The surface covered here belongs to a NusA N-terminal domain-containing protein from Rhodobacterales. It combines a largely hydrophobic face of helices, bordered by charged side chains, with an adjoining set of strands. A 63-residue minibinder lays two helices and an N-terminal loop across it.

Target sequence: MSFQNFTETLTAKAKSLDITIHDLLVEIEREIISETQENYGSQYEYRVKINQDKGRLQLAQVLEVIEFVTDPNRQLSLDKAISLDPTLKVGDLVANQIEPIIPNTAQKYFEFQQLKIENLKINEL

Starting binder: MKLIKINPDENYYKPFSEEEYEKENMLVILGVLIPLTIKEGSDEESEKEIQELLDEMFEFKYQ

The two are predicted to dock like this:
Amino acid sequence: MSFQNFTETLTAKAKSLDITIHDLLVEIEREIISETQENYGSQYEYRVKINQDKGRLQLAQVLEVIEFVTDPNRQLSLDKAISLDPTLKVGDLVANQIEPIIPNTAQKYFEFQQLKIENLKINEL
Amino acid sequence: MKLIKINPDENYYKPFSEEEYEKENMLVILGVLIPLTIKEGSDEESEKEIQELLDEMFEFKYQ
């Protein structure tokens, strides 16, 4: 699938749902967050951004810089933040970029198709 | 908001051509169309649409 076919696929899907491409991307971002929570944990804070122009996807776990940490899953103390970057201040966000995951349905299908191809090769040999 | 990598050695060492990185991201984006299609309706037409998408994604990933 080329980049042009990718854009055409998304455009066709948006048309099928009677929504704009922008609204489709919002729904895609929501679903990516849902998959991320399932695979990496729902206790963390995530941010996602899709750049349609280059087919780029940015997914990150974020922490808020705070003076007194009450939830270490979502917050980073100012003391620790300064050791990473001395320009950080209370209220800033720091991010750990994480790998987005192809949904399980697609991964299982790919595994099934690979096994099917391997079995055909064994039978032909 | 200030984005700073906390674990700099995890995600920057994926296999790097820009093409490969874009390809994997496209597969993630295309993959979430599956649950969105199911939410729209789970009928014979939706199943065919999902199957066609999965076949195209497989070819894109392994071809």

All structures and outcomes here come from computation, and no affinity has been measured. Each variant is compared with the baseline, the best design up to that point. Mutated residues belong to the binder, and the partners they contact belong to the target.

## Variant 1

Ile4→Thr changes a loop residue whose backbone hydrogen-bonds to target Ala95. With it come Asn7→Lys, at a site without a steady partner, and Glu24→Arg, which replaces a residue grazing Ile102. The combination is predicted to weaken binding greatly, and no reliable pose emerges. A more polar position 4 or the added positive charge could be responsible.

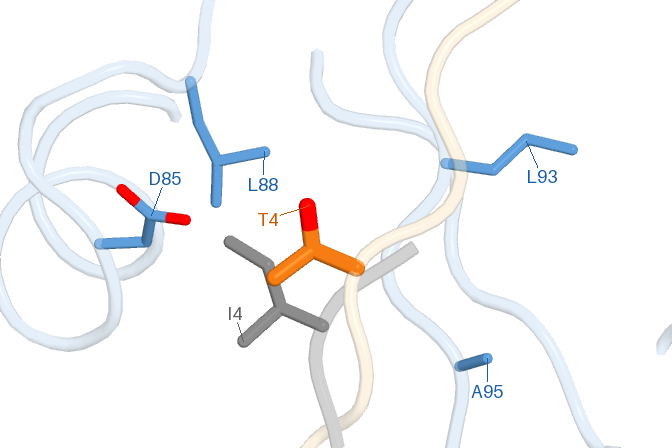
Ile4→Thr near target Leu88, Leu93 and Ala95, with the old side chain gray, the new one orange and target residues blue. Only one of the repeated predictions is pictured each time, with dashes for its possible hydrogen bonds; a bond that most other predictions lack is treated as absent in the text.

## Variant 2

Ile4→Val shortens the same loop residue, Asn11→Pro alters one with no steady contact, and Lys39→Arg replaces the salt-bridge partner of target Glu31. This variant is more likely to bind, by the model, and all three mutations enter the baseline. Val4 keeps the backbone bond, Arg39 pairs with Glu27, and binder Leu3 and Ile6 gain contacts with Asn96 and Leu93, respectively. Proline may stiffen the loop, though its contribution is not isolated.

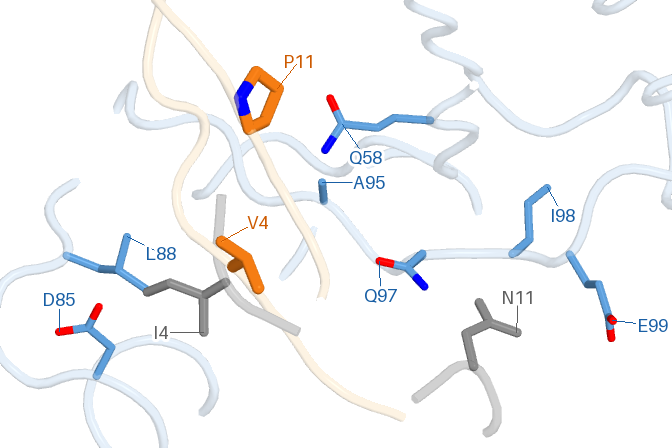
Ile4→Val and Asn11→Pro with target Gln58, Leu88, Ala95 and Gln97.

## Variant 3

Asn25→Asp changes a residue that rests against target Leu57 and hydrogen-bonds to its backbone. Arg39→Asn and Glu49→Gln remove the charges paired with Glu27 and Lys13. Predicted binding weakens sharply. Asp25 adds a salt bridge to Arg56, but Asn39 has no steady partner and Gln49 moves to Thr9 and Ala12. The pose shifts, and binder Ile29 and Leu30 lose hydrophobic contacts, which probably outweighs the new charge pair.

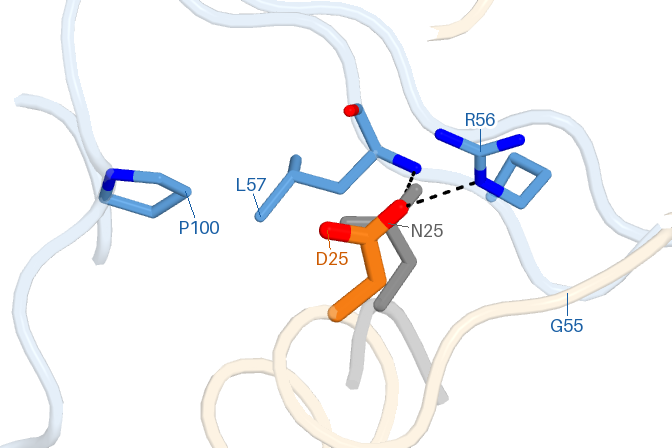
Asn25→Asp beside target Gly55, Arg56 and Leu57.

## Variant 4

Leu3→Phe alters a contact with target Leu84, Val94 and Asn96, and Tyr21→Asp a faint one with Leu57. Leu27→Ser replaces a residue against Ile102, and Leu33→Trp one against Leu10, Lys13 and Ile28. The result is far less likely to bind, by the model, with no dependable pose. Tryptophan may crowd the target helices while serine and aspartate remove hydrophobic surface.

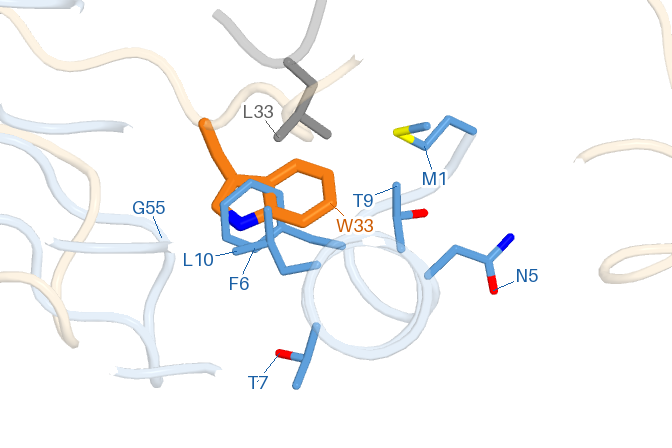
Leu33→Trp laid onto the baseline pose, near target Phe6, Thr9 and Leu10.

## Variant 5

Asp9→Glu lengthens a loop residue with no steady partner, and Leu54→Phe enlarges a second-helix residue lying against target Ala106 and Tyr109. The pair is predicted to weaken binding. Phe54 keeps both partners and adds Thr105, while Glu9 still has none. The contacts do not explain the decline.

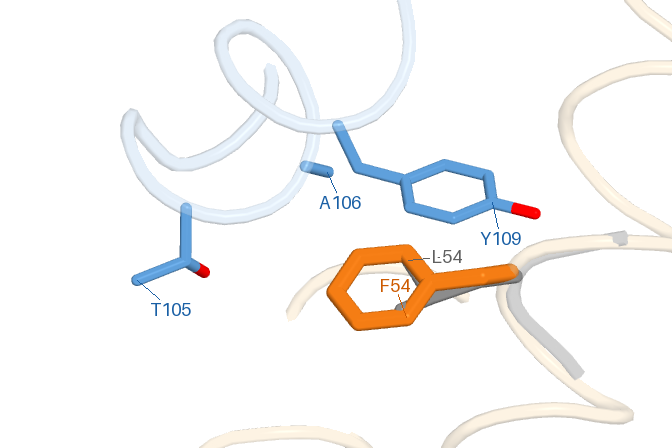
Leu54→Phe with target Thr105, Ala106 and Tyr109.

## Variant 6

Leu33→Met changes the residue against target Leu10, Lys13 and Ile28, and Ile34→Pro replaces one brushing Thr105 and Ala106. By the model, binding becomes much less likely, and the binder cannot be placed with confidence. Proline lacks the backbone NH a helix needs, and directly before binder Pro35 it may distort the first helix.

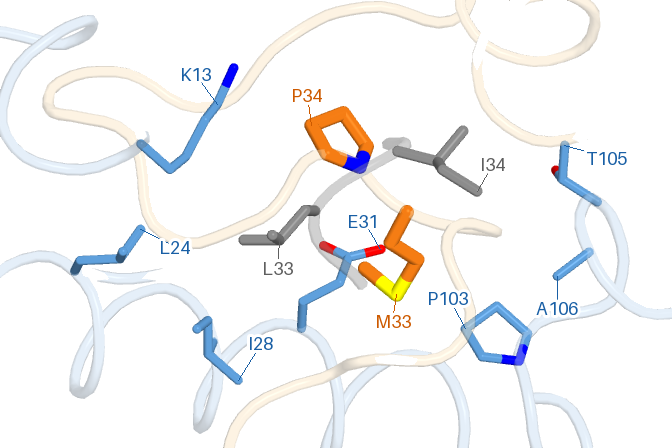
Leu33→Met and Ile34→Pro laid onto the baseline pose, near target Lys13, Ile28, Thr105 and Ala106.

## Variant 7

Asn25→Glu lengthens and charges the residue bonded to target Leu57, while Val32→Leu enlarges one against Ile28 and Glu31. A large loss of binding is predicted, with no trustworthy pose. Either site may be short of room.

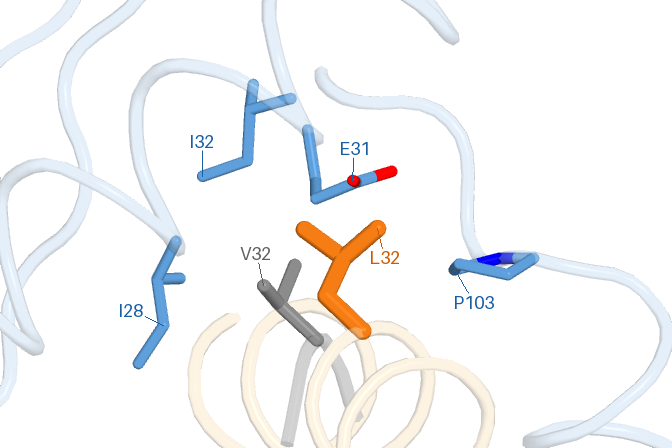
Val32→Leu with target Ile28, Glu31, Ile32 and Pro103.

## Variant 8

Ile34→Gln alters the light contact with target Thr105 and Ala106, and Leu36→Lys replaces a residue against Glu27 and Ile28. Leu54→Met changes the partner of Ala106 and Tyr109, and Glu56→Lys that of Met1. Together they are predicted to weaken binding severely, leaving the pose uncertain. One possible cause is the loss of hydrophobic side chains from the first helix.

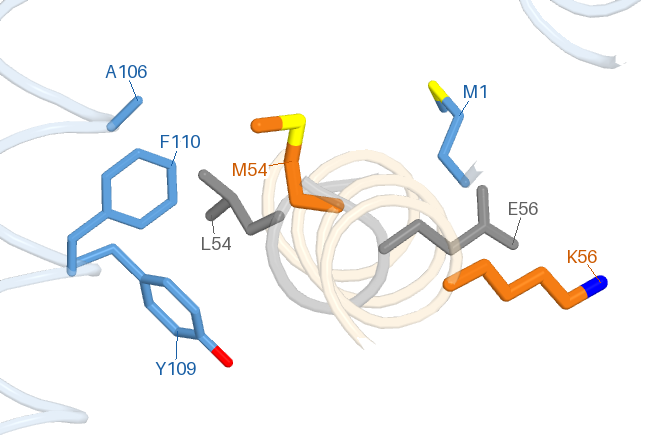
Leu54→Met and Glu56→Lys laid onto the baseline pose, with target Met1, Ala106, Tyr109 and Phe110.

## Variant 9

Glu10→Pro changes a residue skimming target Lys49. Leu30→Glu replaces one against Met1, Phe6 and Thr9, and Tyr62→Trp one against Phe110 and Gln114. The model makes this variant far less likely to bind and settles on no firm pose. Burying a carboxylate beside Phe6 is a plausible cost.

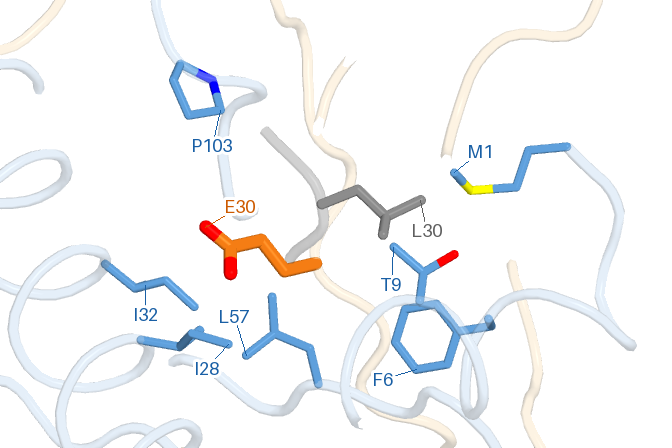
Leu30→Glu laid onto the baseline pose, near target Met1, Phe6 and Thr9.

## Variant 10

Val4→Ala trims the residue paired with target Ala95, and Arg39→Phe removes the charge facing Glu27. Leu54→Phe again enlarges the partner of Ala106 and Tyr109, and Phe60→Tyr adds a hydroxyl near Met1 and Ser2. Binding is predicted to be much weaker, and no convincing pose forms. The lost salt bridge may contribute, as may alanine's poorer preference for an extended backbone.

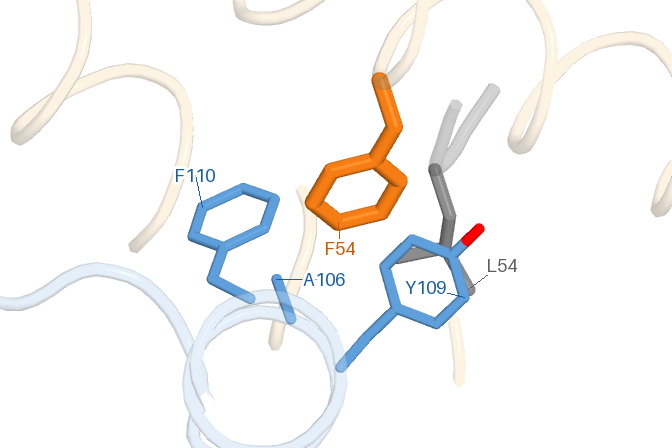
Leu54→Phe laid onto the baseline pose, with target Ala106, Tyr109 and Phe110.

## Variant 11

Lys2→Gly removes a side chain that grazes target Ala95, Asn96 and Gln97, and Pro11→Gln changes a residue without a steady partner. Predicted binding is essentially unchanged, so the baseline stays. Gly2 and Gln11 make only faint contacts, although binder Met1 loses Asn96 and Asn25 loses its bond to Leu57. Neither original side chain seems essential.

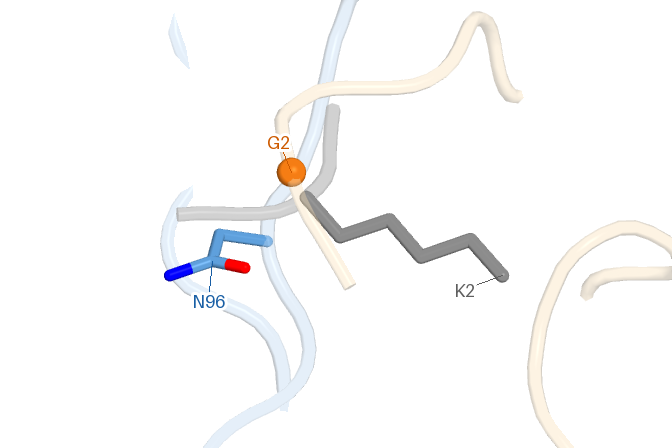
Lys2→Gly near target Asn96.

## Variant 12

Asn25→Ile puts a branched hydrophobic group where a polar one bonds to the backbone of target Leu57. Phe60→Leu shrinks the residue against Met1 and Ser2. This pair is much less likely to bind, by the model, and yields no reliable pose. Isoleucine cannot form a side-chain hydrogen bond, and its branching may fit poorly so near the target backbone.

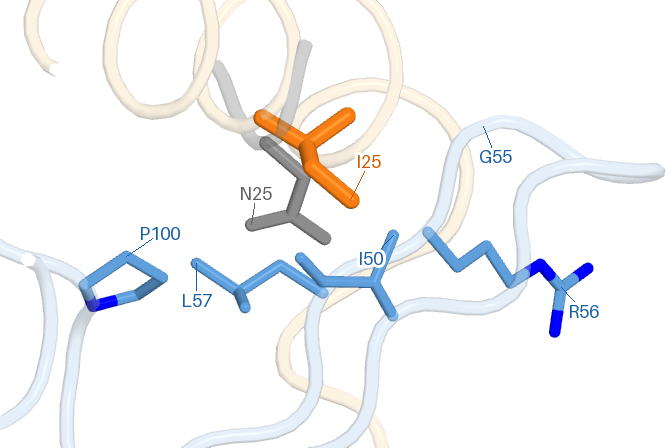
Asn25→Ile with target Ile50, Gly55, Arg56 and Leu57.

## Variant 13

Asn25→Ser shortens the partner of target Leu57, and Glu56→Gln neutralizes the residue against Met1. The two are predicted to strengthen binding and are carried forward. Ser25 keeps the hydrogen bond and also meets Arg56, while Gln56 stays against Met1. Binder Tyr21 now rests on Leu57, and Met26 reaches Gly55. A small, neutral hydroxyl may let the helix sit closer, though Gln56 could share the credit.

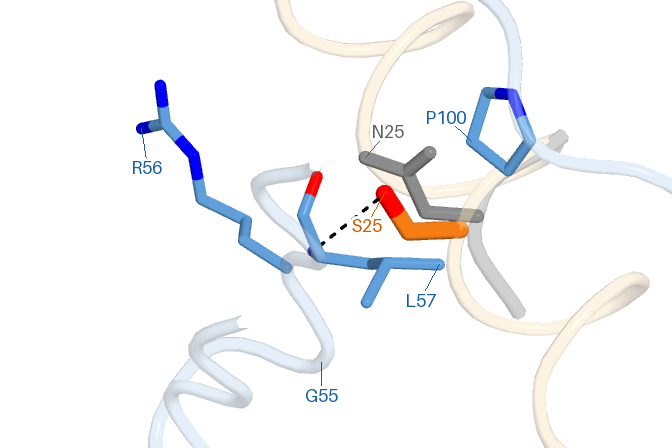
Asn25→Ser beside target Gly55, Arg56 and Leu57.

## Variant 14

Tyr21→Leu replaces a residue that lies against target Arg56 and Leu57 and bonds to the latter's backbone. Met26→Ser shortens the partner of Phe3, Phe6 and Gly55. Leu33→Phe enlarges the residue against Leu10, Lys13 and Ile28, and Phe60→Lys adds charge by Met1. Predicted binding falls steeply, with no credible pose. Losing both the tyrosine hydroxyl and methionine's hydrophobic reach could unseat the helix.

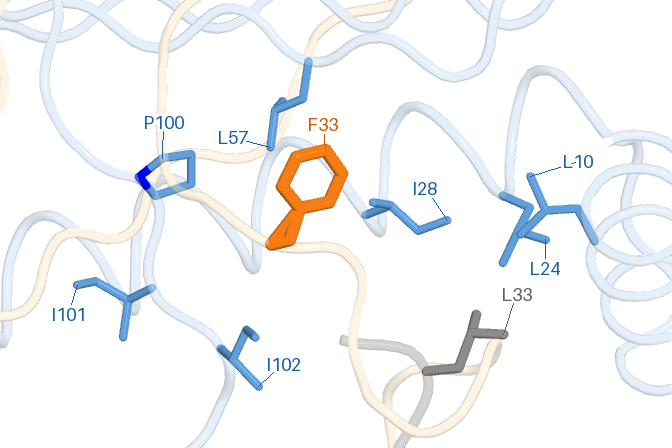
Leu33→Phe laid onto the baseline pose, near target Leu10, Leu24 and Ile28.

## Variant 15

Lys2→Phe changes a residue now hydrogen-bonded to target Thr87 and, through its backbone, to Leu93. Ile29→Arg replaces the partner of Phe6, Leu10, Ile28 and Ile50, and Leu33→Glu that of Leu10, Lys13 and Ile28. By the model, the variant is far less likely to bind, and its placement is unresolved. Charges in this hydrophobic center would probably shed water with little compensation.

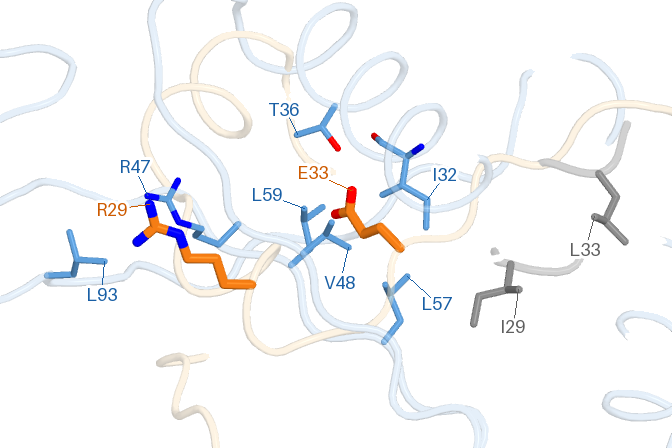
Leu33→Glu and Ile29→Arg laid onto the baseline pose, with target Ile32, Val48, Leu57 and Leu59.

## Variant 16

Gln51→Tyr replaces a residue hydrogen-bonded to target Tyr109. Phe58→Met removes a ring lying across Phe110, Gln113, Gln114 and Ile117. The mutations are predicted to weaken binding. Tyr51 rests on Gln113, Met58 retains only Phe110, and binder Asp55 also loses its bond to Tyr109. A flexible methionine probably covers this helix less well than a broad ring.

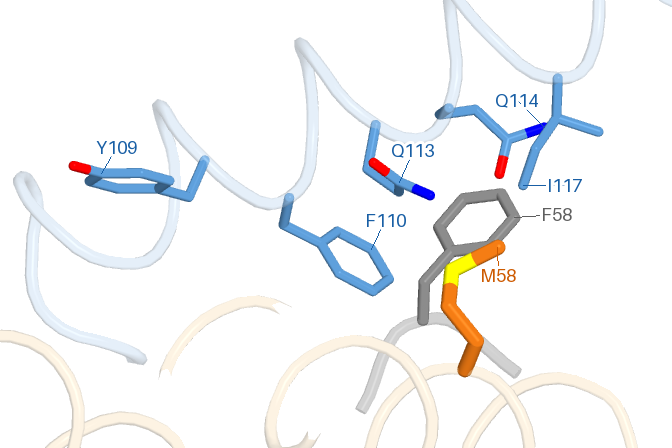
Phe58→Met with target Phe110, Gln113, Gln114 and Ile117.

## Variant 17

Glu22→Lys reverses the charge beside target Arg56, and Leu30→Ile reshapes the partner of Met1, Phe6 and Thr9. Tyr62→Ala removes a ring that lies on Phe110 and hydrogen-bonds to Gln114. Binding is less likely, by the model. Lys22 only brushes Lys54 and Gly55, Ile30 switches to Phe110, and Ala62 has no steady partner. Charge repulsion and the lost aromatic contact may both matter.

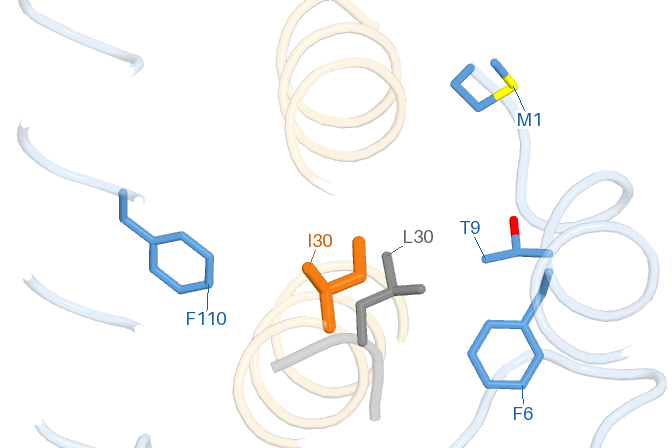
Leu30→Ile with target Met1, Phe6, Thr9 and Phe110.

## Variant 18

Lys2→Asn changes the residue bonded to target Thr87 and Leu93. Leu3→Trp enlarges the partner of Asn96, and Ile6→Tyr that of Leu63, Val94, Ala95 and Asn96. Phe60→Leu again shrinks the residue by Met1. The set is predicted to strengthen binding and becomes the baseline.

Trp3 spreads over Gln61, Val62, Leu63 and Val94 through Asn96. Tyr6 meets Arg47, Leu93 and Ala95, and pairs its backbone with Leu93. Asn2 and Leu60 touch the target only lightly, so the aromatic rings, well suited to covering a strand surface, are the likeliest source of the gain. Leu60's presence here also points toward Ile25 as the trouble in variant 12, although the backgrounds differ.

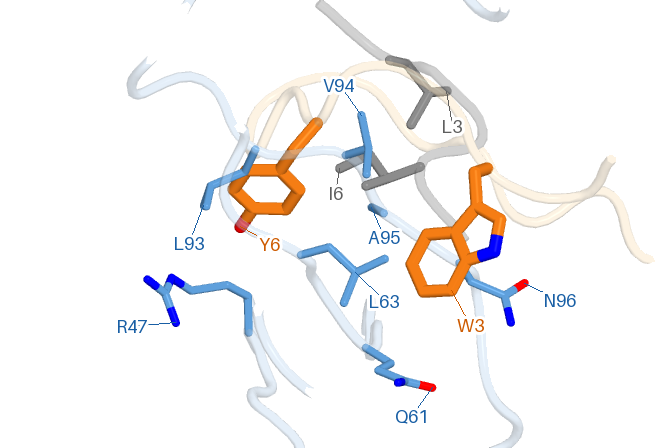
Leu3→Trp and Ile6→Tyr, with the old binder laid onto the new pose, near target Arg47, Gln61, Leu63 and Leu93 through Asn96.

## Variant 19

Asn2→Val changes a residue grazing target Ala95 and Asn96, and Ile29→Ala truncates the partner of Phe6, Ile28 and Ile50. Asp55→Gly removes a side chain bonded to Gln113, and Lys61→Met alters a contact with Phe110. The model predicts far weaker binding. Ala29 reaches only Phe6 and Gly55 has no steady partner, while Val2 skims Leu93 and Met61 keeps Phe110. A central cavity and a glycine-loosened helix are plausible causes.

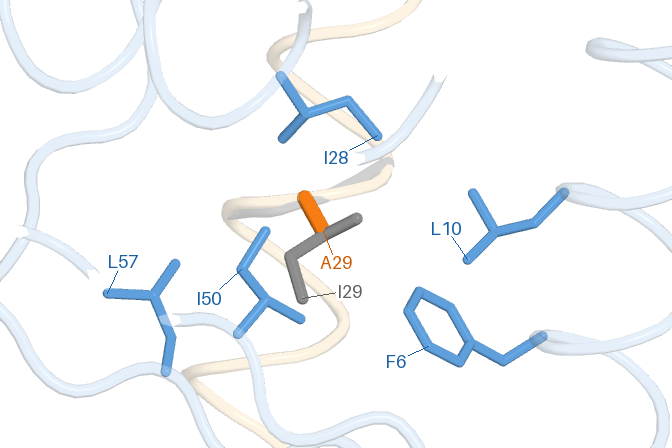
Ile29→Ala with target Phe6, Leu10, Ile28 and Ile50.

## What this target wants

The best design is variant 18, which includes the mutations from variants 2 and 13. It has a confident modelled interface and is predicted to bind far more strongly than the start.

Final binder: MNWVKYNPDEPYYKPFSEEEYEKESMLVILGVLIPLTIREGSDEESEKEIQELLDQMFELKYQ

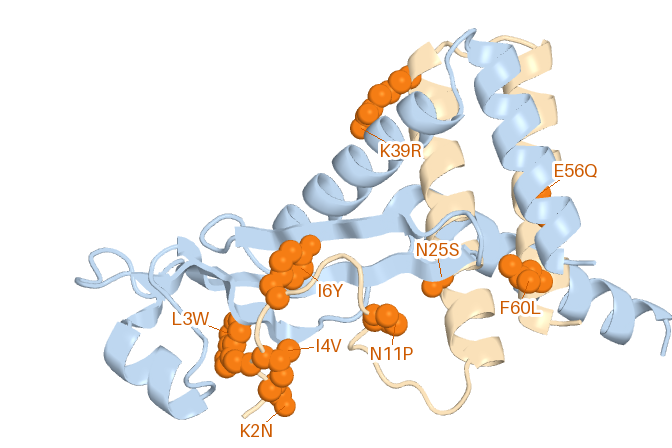
The whole final complex, with the target pale blue, the binder pale orange and side chains that differ from the start as orange spheres.

Because mutations always came in groups, preferences at single positions are inferences. On the binder's first helix, the predictions favor hydrophobic Met26, Ile29, Leu30, Val32, Leu33 and Leu36 over the patch formed by target Phe3, Phe6, Leu10, Ile28 and Ile50. Position 25 appears to need a small, neutral hydrogen-bonding side chain, which joins Tyr21 at the backbone of target Leu57.

In the loop, the predictions favor aromatic Trp3 and Tyr6 on the target strands, with Val4 and Tyr6 making backbone bonds to Ala95 and Leu93. On the second helix, they favor Leu54 against target Tyr109, and the rings of Phe58 and Tyr62 over Phe110 and Gln114. At the rim, binder Glu18 and Glu22 complement target Arg56, Arg39 pairs with Glu31, and Glu49 with Lys13.

The predictions argue against charging the hydrophobic center, shrinking Ile29, enlarging Val32 or Leu33, putting proline at position 34, and giving up the rim salt bridges or the second helix's aromatic contacts.